# Substitutions in an antibody Fv against a Trichinella protein

The target was a cystatin domain-containing protein from Trichinella.

Target sequence: MSAVLFIVVIACLFTNTEESWAAAQRQLGLIKIVIYKKDLAHFEYFHKILEAIDATSPVTYTGTVIFIARMTKCMTSPKMRIKEIYQDCEETGSRLYCTLNYRYQDKPEDYALKCDPIDDSHT

Starting Fv, numbered sequentially along each chain: VH: EVQLVQSGAEVKKPGSSVKVSCKASGGTFSLYYYSWVRQAPGQGLEWMGGILVLLGTINYAQKFQGRVTITADESTSTAYMELSSLRSEDTAVYYCARFPDFFDDDENDGPSWGQGTLVTVSS VL: NFMLTQPHSVSESPGKTVTISCTRSSGSIRVYFVYWYQQRPGSAPTTVIYRDTNRSSGVPDRFSGSIDSSSNSASLTISGLKTEDEADYYCQSLGSNGDYLVFGGGTKLTVL

Here is the predicted structure of the unmutated complex.
């Protein structure tokens, strides 16, 4: 009962929002790839994307993405894959509120990125 | 399942251009790196360049810089390579290859190769 | 830029073991993944080893990849050689933050 019912419920949810899911996956992929390449180029440690907050239109050749990130304890290496970062790397430090400005065809490691620590003094 | 289907063989005159297409199926086209590799008769494999489709970022081998143009069309899931100012030395089989994305979770087989496109440059 | 150097040819008898080397001229072989491709005459290349040591689906376990940091090289080892293993073999690696690909010159394997 549980496995069959679970499959049916999931299928219904996804068929109603398939185009929204595709757009969200593309945007998340973009942020993850850009941060991966920026980490390799500029940082000693990889970062994880915790949450995508907002973006300008995804159909333009320039845009802005806003997201939450956090540093990990994994040192940067071109042999480390994005999947492994998210599966294996322990998070450390403050959460970061990040704004990324992308431009199509520019090198992703050169996109303008601003990250500010989220104030955790209230927690 | 990945399939890379390339355009058919071409016969070209010296000084002209050729544009080879590579239509991909399987996976999300924009999340992959597409590479162009050629092989002259009796010779080895030679990298020409590649594109990360999502970001439009292109890298060209120095030997081909200025003569090769690599593009992609997400709406048709097709990568393109155009080689200009053709010479007899450009007679070769031209391959596209889809290299594993940074996520690894979709591909446990490494790069996938197209069937090849023979370009013959003769007067 | 760097080069990947392979022997031009190797030969060995059926049932025996052969090792094809792939030596990187500059930078450490350990920094970027190595791939191995098999190409039979008239055919497109196919991937046999990806990410240093992983076999592609359908590749027999008698194929193995390895990295030797001391000689700055990768190796493809084929044990229990069969006549169908006769092909050209190419190694490939990366440089410049993974944005640049380099192929080895290729090795013709003859099984006799």
């Amino acid at each position: 009962m549980s496995a069959v019912l679970f499959i049916v419920v999931i299928a219904c949810l996804f068929t109603n929002t398939e185009e929204s899911w595709a757009a969200a996956q593309r945007q998340l992929g973009l942020i993850k790839i850009v941060i991966y390449k920026k980490d390799l180029a500029h940082f000693e440690y990889f970062h994880k994307i915790l949450e995508a907050i907002d973006a300008t239109s995804p159909v333009t050749y320039t845009g802005t993405v806003i997201f939450i990130a956090r540093m990990t304890k994994c040192m940067t290496s071109p042999k480390m894959r994005i999947k492994e970062i998210y599966q294996d790397c322990e998070e450390t430090g403050s959460r970061l509120y990040c704004t990324l400005n992308y431009r199509y065809q520019d090198k992703p490691e050169d996109y303008a990125l601003k990250c500010d620590p989220i104030d955790d003094s209230h927690t | 399942e990945v399939q890379l289907v390339q355009s058919g063989a071409e016969v070209k005159k010296p000084g002209s251009s050729v544009k080879v297409s590579c239509k991909a199926s399987g996976g999300t086209f924009s999340l992959y790196y597409y590479s162009w590799v050629r092989q002259a008769p009796g010779q080895g494999l030679e990298w020409m360049g590649g594109i990360l489709v999502l970001l439009g970022t292109i890298n060209y081998a120095q030997k081909f810089q200025g003569r090769v143009t690599i593009t992609a069309d997400e709406s048709t899931s097709t990568a393109y390579m155009e080689l200009s100012s053709l010479r007899s030395e450009d007679t070769a089989v031209y391959y596209c290859a889809r290299f594993p994305d940074f996520f690894d979770d979709d591909e446990n087989d490494g790069p996938s190769w197209g069937q090849g496109t023979l370009v013959t440059v003769s007067s | 830029n760097f080069m990947l150097t392979q022997p031009h040819s190797v030969s060995e008898s059926p049932g025996k073991t052969v090792t094809i080397s792939c030596t990187r001229s500059s930078g450490s072989i350990r920094v970027y993944f190595v791939y191995w491709y098999q190409q039979r005459p008239g055919s497109a290349p196919t991937t046999v080893i990806y990410r240093d040591t992983n076999r592609s689906s359908g590749v027999p376990d008698r194929f193995s990849g390895s990295i030797d940091s001391s000689s700055n090289s990768a190796s493809l080892t084929i044990s229990g050689l069969k006549t169908e293993d006769e092909a050209d073999y190419y190694c490939q690696s990366l440089g410049s933050n993974g944005d640049y690909l380099v192929f080895g010159g290729g090795t013709k394997l003859t099984v006799l």

All structures and outcomes here reflect a model's predictions about the interface, not laboratory measurements.

## Round 1

VH L31S and G56T were combined with VL R51G. VH Leu31 had no consistent contact, VH Gly56 grazed target Tyr104 and Gln105, and VL Arg51 lay against target Arg81 despite their like charges.

By the score, the variant was far inferior to the starting design, which remained the incumbent. It could not be placed reliably on the target. Threonine may have crowded a site suited to glycine, but no single substitution could be blamed.

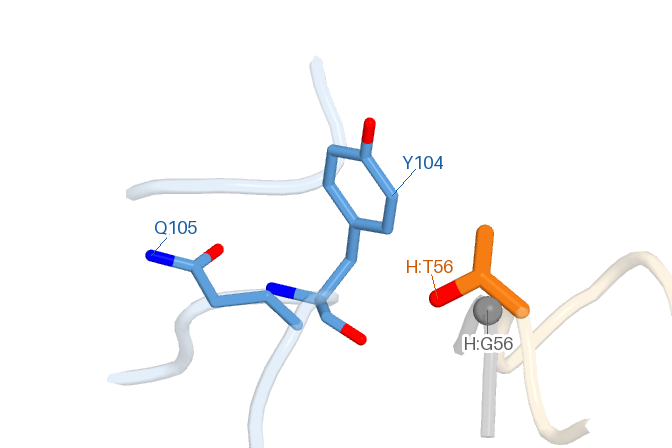
VH G56T is shown near target Tyr104 and Gln105, with the old residue in gray, the new in orange and the target's residues in blue. These views use one predicted model apiece and draw its polar contacts as dashes; the discussion ignores those that don't recur across predictions.

## Round 2

VH L31Q accompanied VL Y32W and D52S. While VH Leu31 lacked a steady partner, VL Tyr32 rested on target Pro78 and VL Asp52 formed a salt bridge with target Lys79.

This combination scored as far inferior and yielded no dependable pose. Disturbing the contacts with two adjacent target residues was a plausible cause, although the effects were not separated.

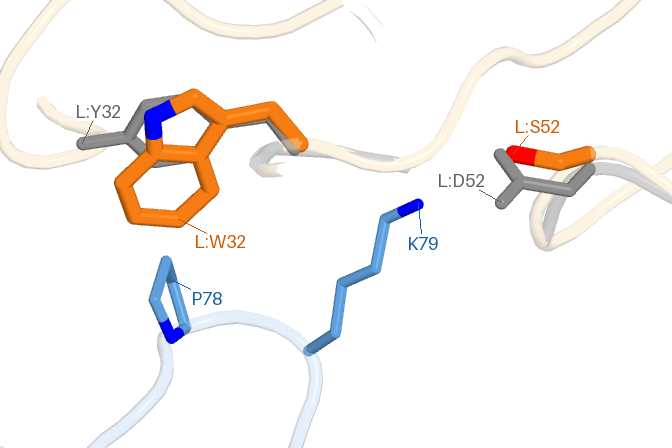
VL Y32W and D52S appear beside target Pro78 and Lys79, with the variant laid onto the incumbent's pose.

## Round 3

VH D104L replaced an aspartate in CDR-H3 that only brushed target Arg81.

The score put the variant level with the incumbent, which was kept. Leucine found no lasting contact, suggesting that the charge had contributed little and that no hydrophobic partner was within easy reach.

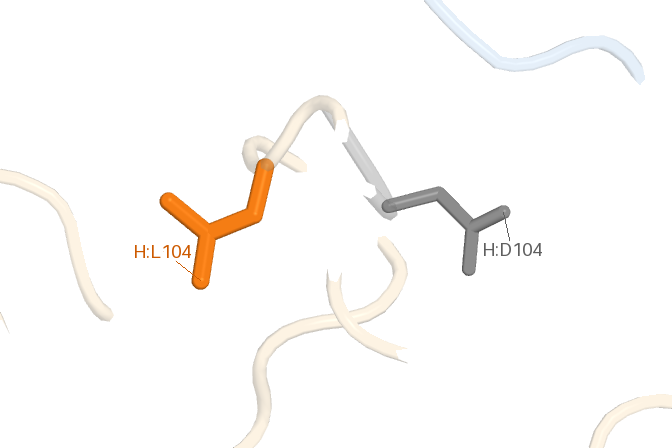
VH D104L is shown with the old binder laid onto the new pose and no target residue close enough to draw.

## Round 4

VH D104E lengthened the same aspartate, at the edge of target Arg81, while preserving its charge.

Again the result was comparable, and the incumbent stayed. Glutamate's extra reach produced no steady contact. With an acid and a hydrocarbon both tolerated, this position appeared to matter little.

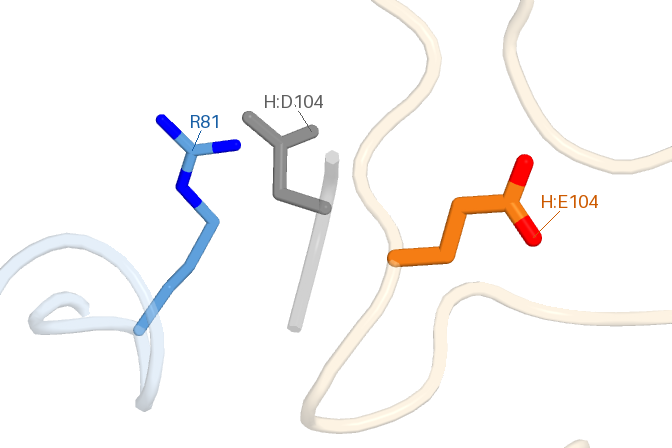
VH D104E is drawn with target Arg81.

## Round 5

VL Y32G removed the CDR-L1 aromatic ring that lay against target Pro78.

This substitution alone made the design far inferior by the score, leaving its placement uncertain. Aromatic rings often stack favorably on proline, so the lost packing probably mattered, though glycine could also have loosened the loop.

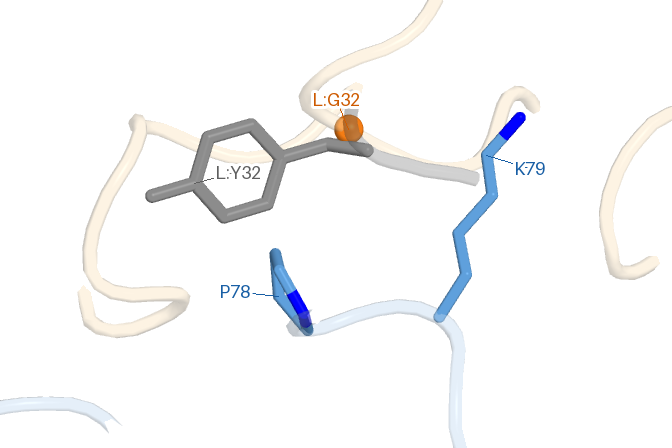
VL Y32G is shown near target Pro78 and Lys79, with the variant superimposed on the incumbent's pose.

## Round 6

VH L31Y put a tyrosine in CDR-H1, where leucine had made no regular contact with the target.

The variant was superior by the score and became the incumbent, carrying VH Tyr31 forward. The tyrosine lightly touched target Gln25 and Arg26, while VH Phe102 lost its packing against target Tyr36. A longer side chain with a polar tip may have suited this polar stretch of helix, but such faint contacts did not fully explain the gain.

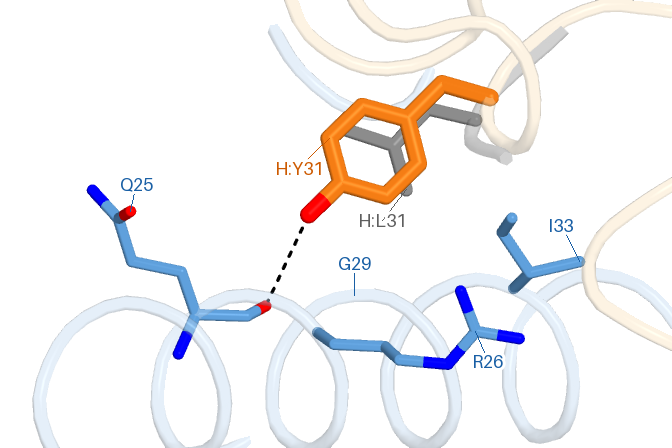
VH L31Y appears with target Gln25, Arg26, Gly29 and Ile33.

## Round 7

VL D52Y exchanged the CDR-L2 aspartate that paired with target Lys79 for a large, neutral ring.

The score ranked this design far inferior to the incumbent. No trustworthy pose emerged. Either the missing salt bridge or the added bulk could have been responsible.

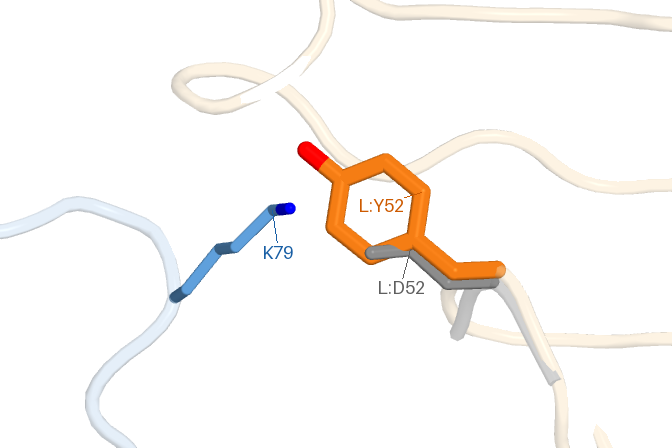
VL D52Y is drawn beside target Lys79, with the variant laid onto the incumbent's pose.

## Round 8

VH received L54I, F102Y and D105E. Its Leu54 had contacted target Arg26 and Leu30, its Phe102 had nestled against target Ile33 and Ile82, and its Asp105 had both packed and formed a salt bridge with target Arg81.

Variant and incumbent were about equal by the score, so none of these substitutions was retained. VH Ile54 kept leucine's partners, VH Tyr102 shifted to target Tyr36 and Lys37, hydrogen bonding to the latter, and VH Glu105 had no stable contact. Elsewhere, VH Asn59 gained a hydrogen bond to target Lys107 and VH Asp104 a salt bridge to target Arg81, while VH Thr57 lost its packing on target Pro108. Gains and losses may have cancelled.

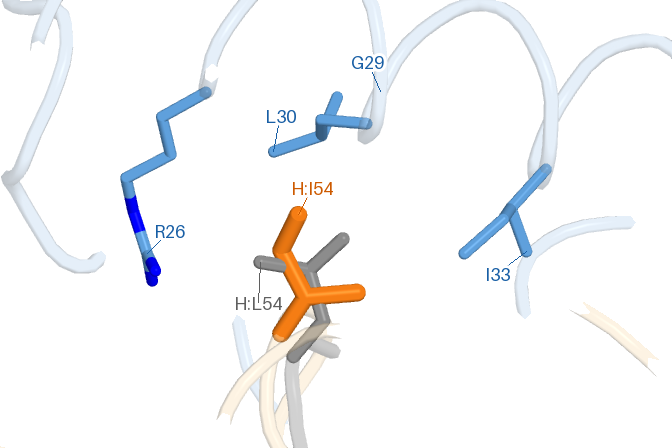
VH L54I is shown among target Arg26, Gly29, Leu30 and Ile33.

## Round 9

VH L55F and D105R were joined by VL Y32T. VH Leu55 had sat against target Leu30, Val34 and Pro108, with a backbone hydrogen bond to target Gln105. VH Asp105 had paired with target Arg81, and VL Tyr32 had covered target Pro78.

The outcome was far inferior by the score, with no reliable pose to inspect. Phenylalanine might have overfilled a hydrophobic site, and arginine might have repelled target Arg81. Judging from round 5, however, losing VL Tyr32 could have been enough.

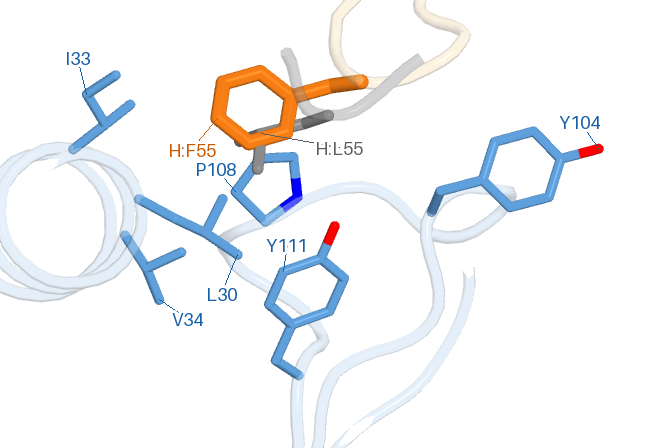
VH L55F appears with target Leu30, Ile33, Val34, Tyr104, Pro108 and Tyr111.

## Round 10

VL D52A trimmed away the carboxylate that bridged to target Lys79.

Alanine proved far inferior by the score, and the complex could not be modelled with confidence. Since small and large neutral residues had each fared badly alone, lost charge pairing was a likelier explanation than bulk. The serine variant in round 2 fitted this reading too.

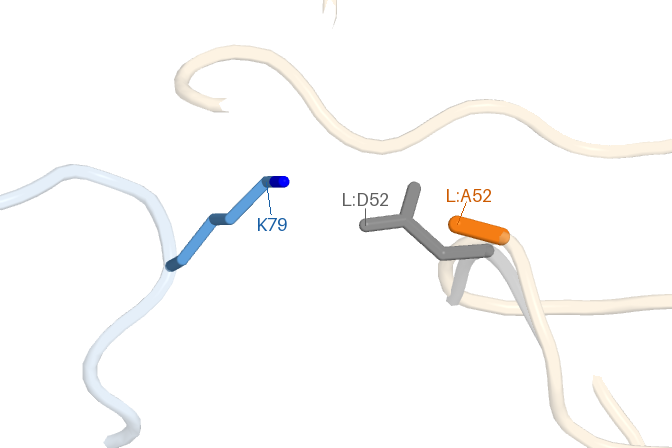
VL D52A is shown beside target Lys79, with the variant overlaid on the incumbent's pose.

## Round 11

VH F102Y and F103L were made together with VL G98I. Both VH phenylalanines had touched target Ile33 and Ile82, and VH Phe103 had also reached target Gly29 and Lys32. VL Gly98, in CDR-L3, had no steady contact.

Superior by the score, this design became the incumbent with all three substitutions. VH Tyr102 kept both isoleucine contacts, added packing against target Tyr36 and Lys37, and hydrogen bonded to that lysine. VH Leu103 preserved its predecessor's contacts, and VL Ile98 reached target Tyr36 and Pro78. VH Asp104 also gained a salt bridge with target Lys83, while VL Asp99 no longer sat near the like charge of target Glu109.

Broader hydrophobic coverage and the new hydrogen bond plausibly helped. No substitution could take individual credit, however, and VH F102Y had also been part of the neutral result in round 8.

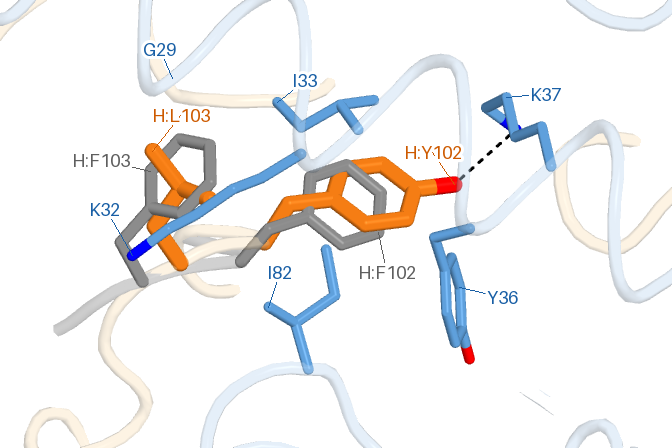
VH F103L and F102Y are drawn with target Gly29, Lys32, Ile33, Tyr36, Lys37 and Ile82.

## Round 12

VH L54I and P100F were combined with VL R30K. VH Leu54 had leaned on target Arg26 and Leu30, VH Pro100 had no regular partner, and the backbone of VL Arg30 had hydrogen bonded to target Lys79.

The score was essentially unchanged, and the incumbent stood. VH Ile54 packed as leucine had, VH Phe100 made no lasting contact, and VL Lys30 kept the hydrogen bond, as expected for a backbone interaction. A hydrogen bond from VH Ser30 to target Arg26 disappeared, as did the bridge from VH Asp104 to target Lys83, suggesting that neither was essential.

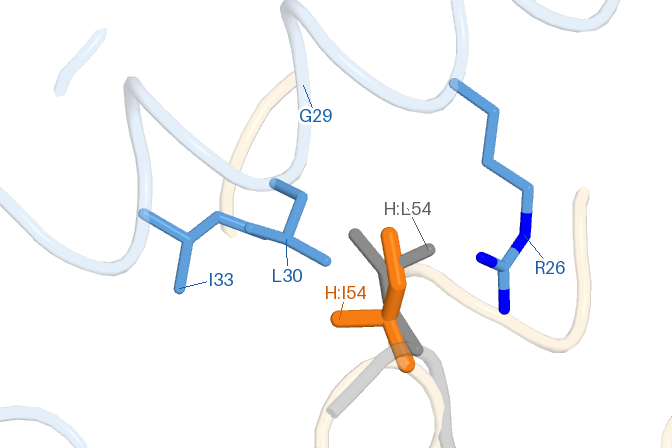
VH L54I appears alongside target Arg26, Gly29, Leu30 and Ile33.

## Round 13

VL V31K replaced a CDR-L1 valine that touched target Pro78.

Neither superior nor inferior by the score, the variant was set aside. Lysine still lay against the proline, probably through the hydrocarbon part of its side chain. VL Ile98 lost contact with that proline and VH Asp104 lost its bridge to target Lys83, at no evident cost.

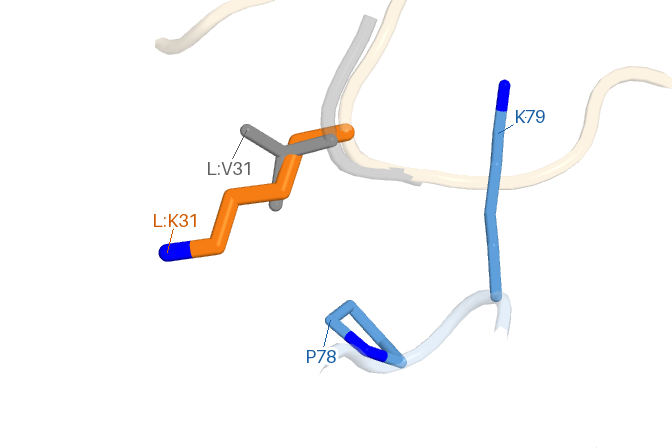
VL V31K is shown with target Pro78 and Lys79.

## Round 14

VH D105Y came with VL F33M and D99I. VH Asp105 had packed against target Arg81 and formed salt bridges with it and target Lys83. VL Phe33 had rested on target Lys79, and VL Asp99 had paired with target Lys37.

By the score the variant was far inferior, and it had no credible pose. Removing two acids from opposite a basic surface was a likely cause, although the lost aromatic ring could also have contributed.

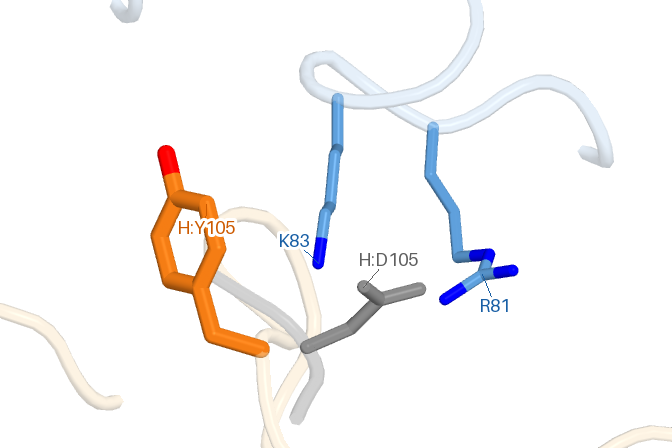
VH D105Y is drawn near target Arg81 and Lys83, with the variant laid onto the incumbent's pose.

## The resulting design and its lessons

The best design was that of round 11, carrying VH L31Y, F102Y and F103L with VL G98I. It was far superior to the start by the score, and its interface was predicted with confidence.

Final sequence: VH: EVQLVQSGAEVKKPGSSVKVSCKASGGTFSYYYYSWVRQAPGQGLEWMGGILVLLGTINYAQKFQGRVTITADESTSTAYMELSSLRSEDTAVYYCARFPDYLDDDENDGPSWGQGTLVTVSS VL: NFMLTQPHSVSESPGKTVTISCTRSSGSIRVYFVYWYQQRPGSAPTTVIYRDTNRSSGVPDRFSGSIDSSSNSASLTISGLKTEDEADYYCQSLGSNIDYLVFGGGTKLTVL

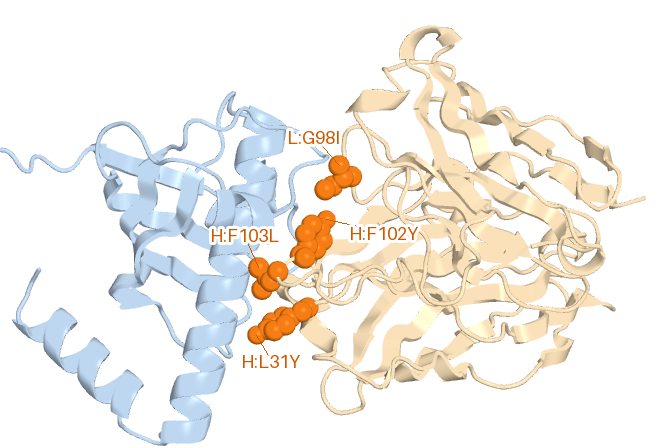
The whole final complex shows the target in pale blue, the binder in pale orange and the side chains that differ from the start as orange spheres.

The predictions favored acids opposite the target's basic residues. The clearest case was VL Asp52 at target Lys79. VH Asp105 at target Arg81 and Lys83, and VL Asp99 at target Lys37, were changed only in combinations. The modelled bridges from VH Glu74 to target Arg26 and VH Asp106 to target Lys83 went untested.

They also favored hydrophobic packing: VL Tyr32 on target Pro78, aliphatic residues at VH 54 and 55 around target Leu30, and, as a group, VH Tyr102, VH Leu103 and VL Ile98 across target Ile33, Tyr36, Pro78 and Ile82. At the rim, tyrosine was preferred to leucine at VH 31, whereas VH 104 and VL 31 tolerated the changes tried.

For predicted binding, the chief things to avoid were neutralizing VL Asp52 and stripping the ring from VL Tyr32, which together engaged the target's Pro78–Lys79 loop.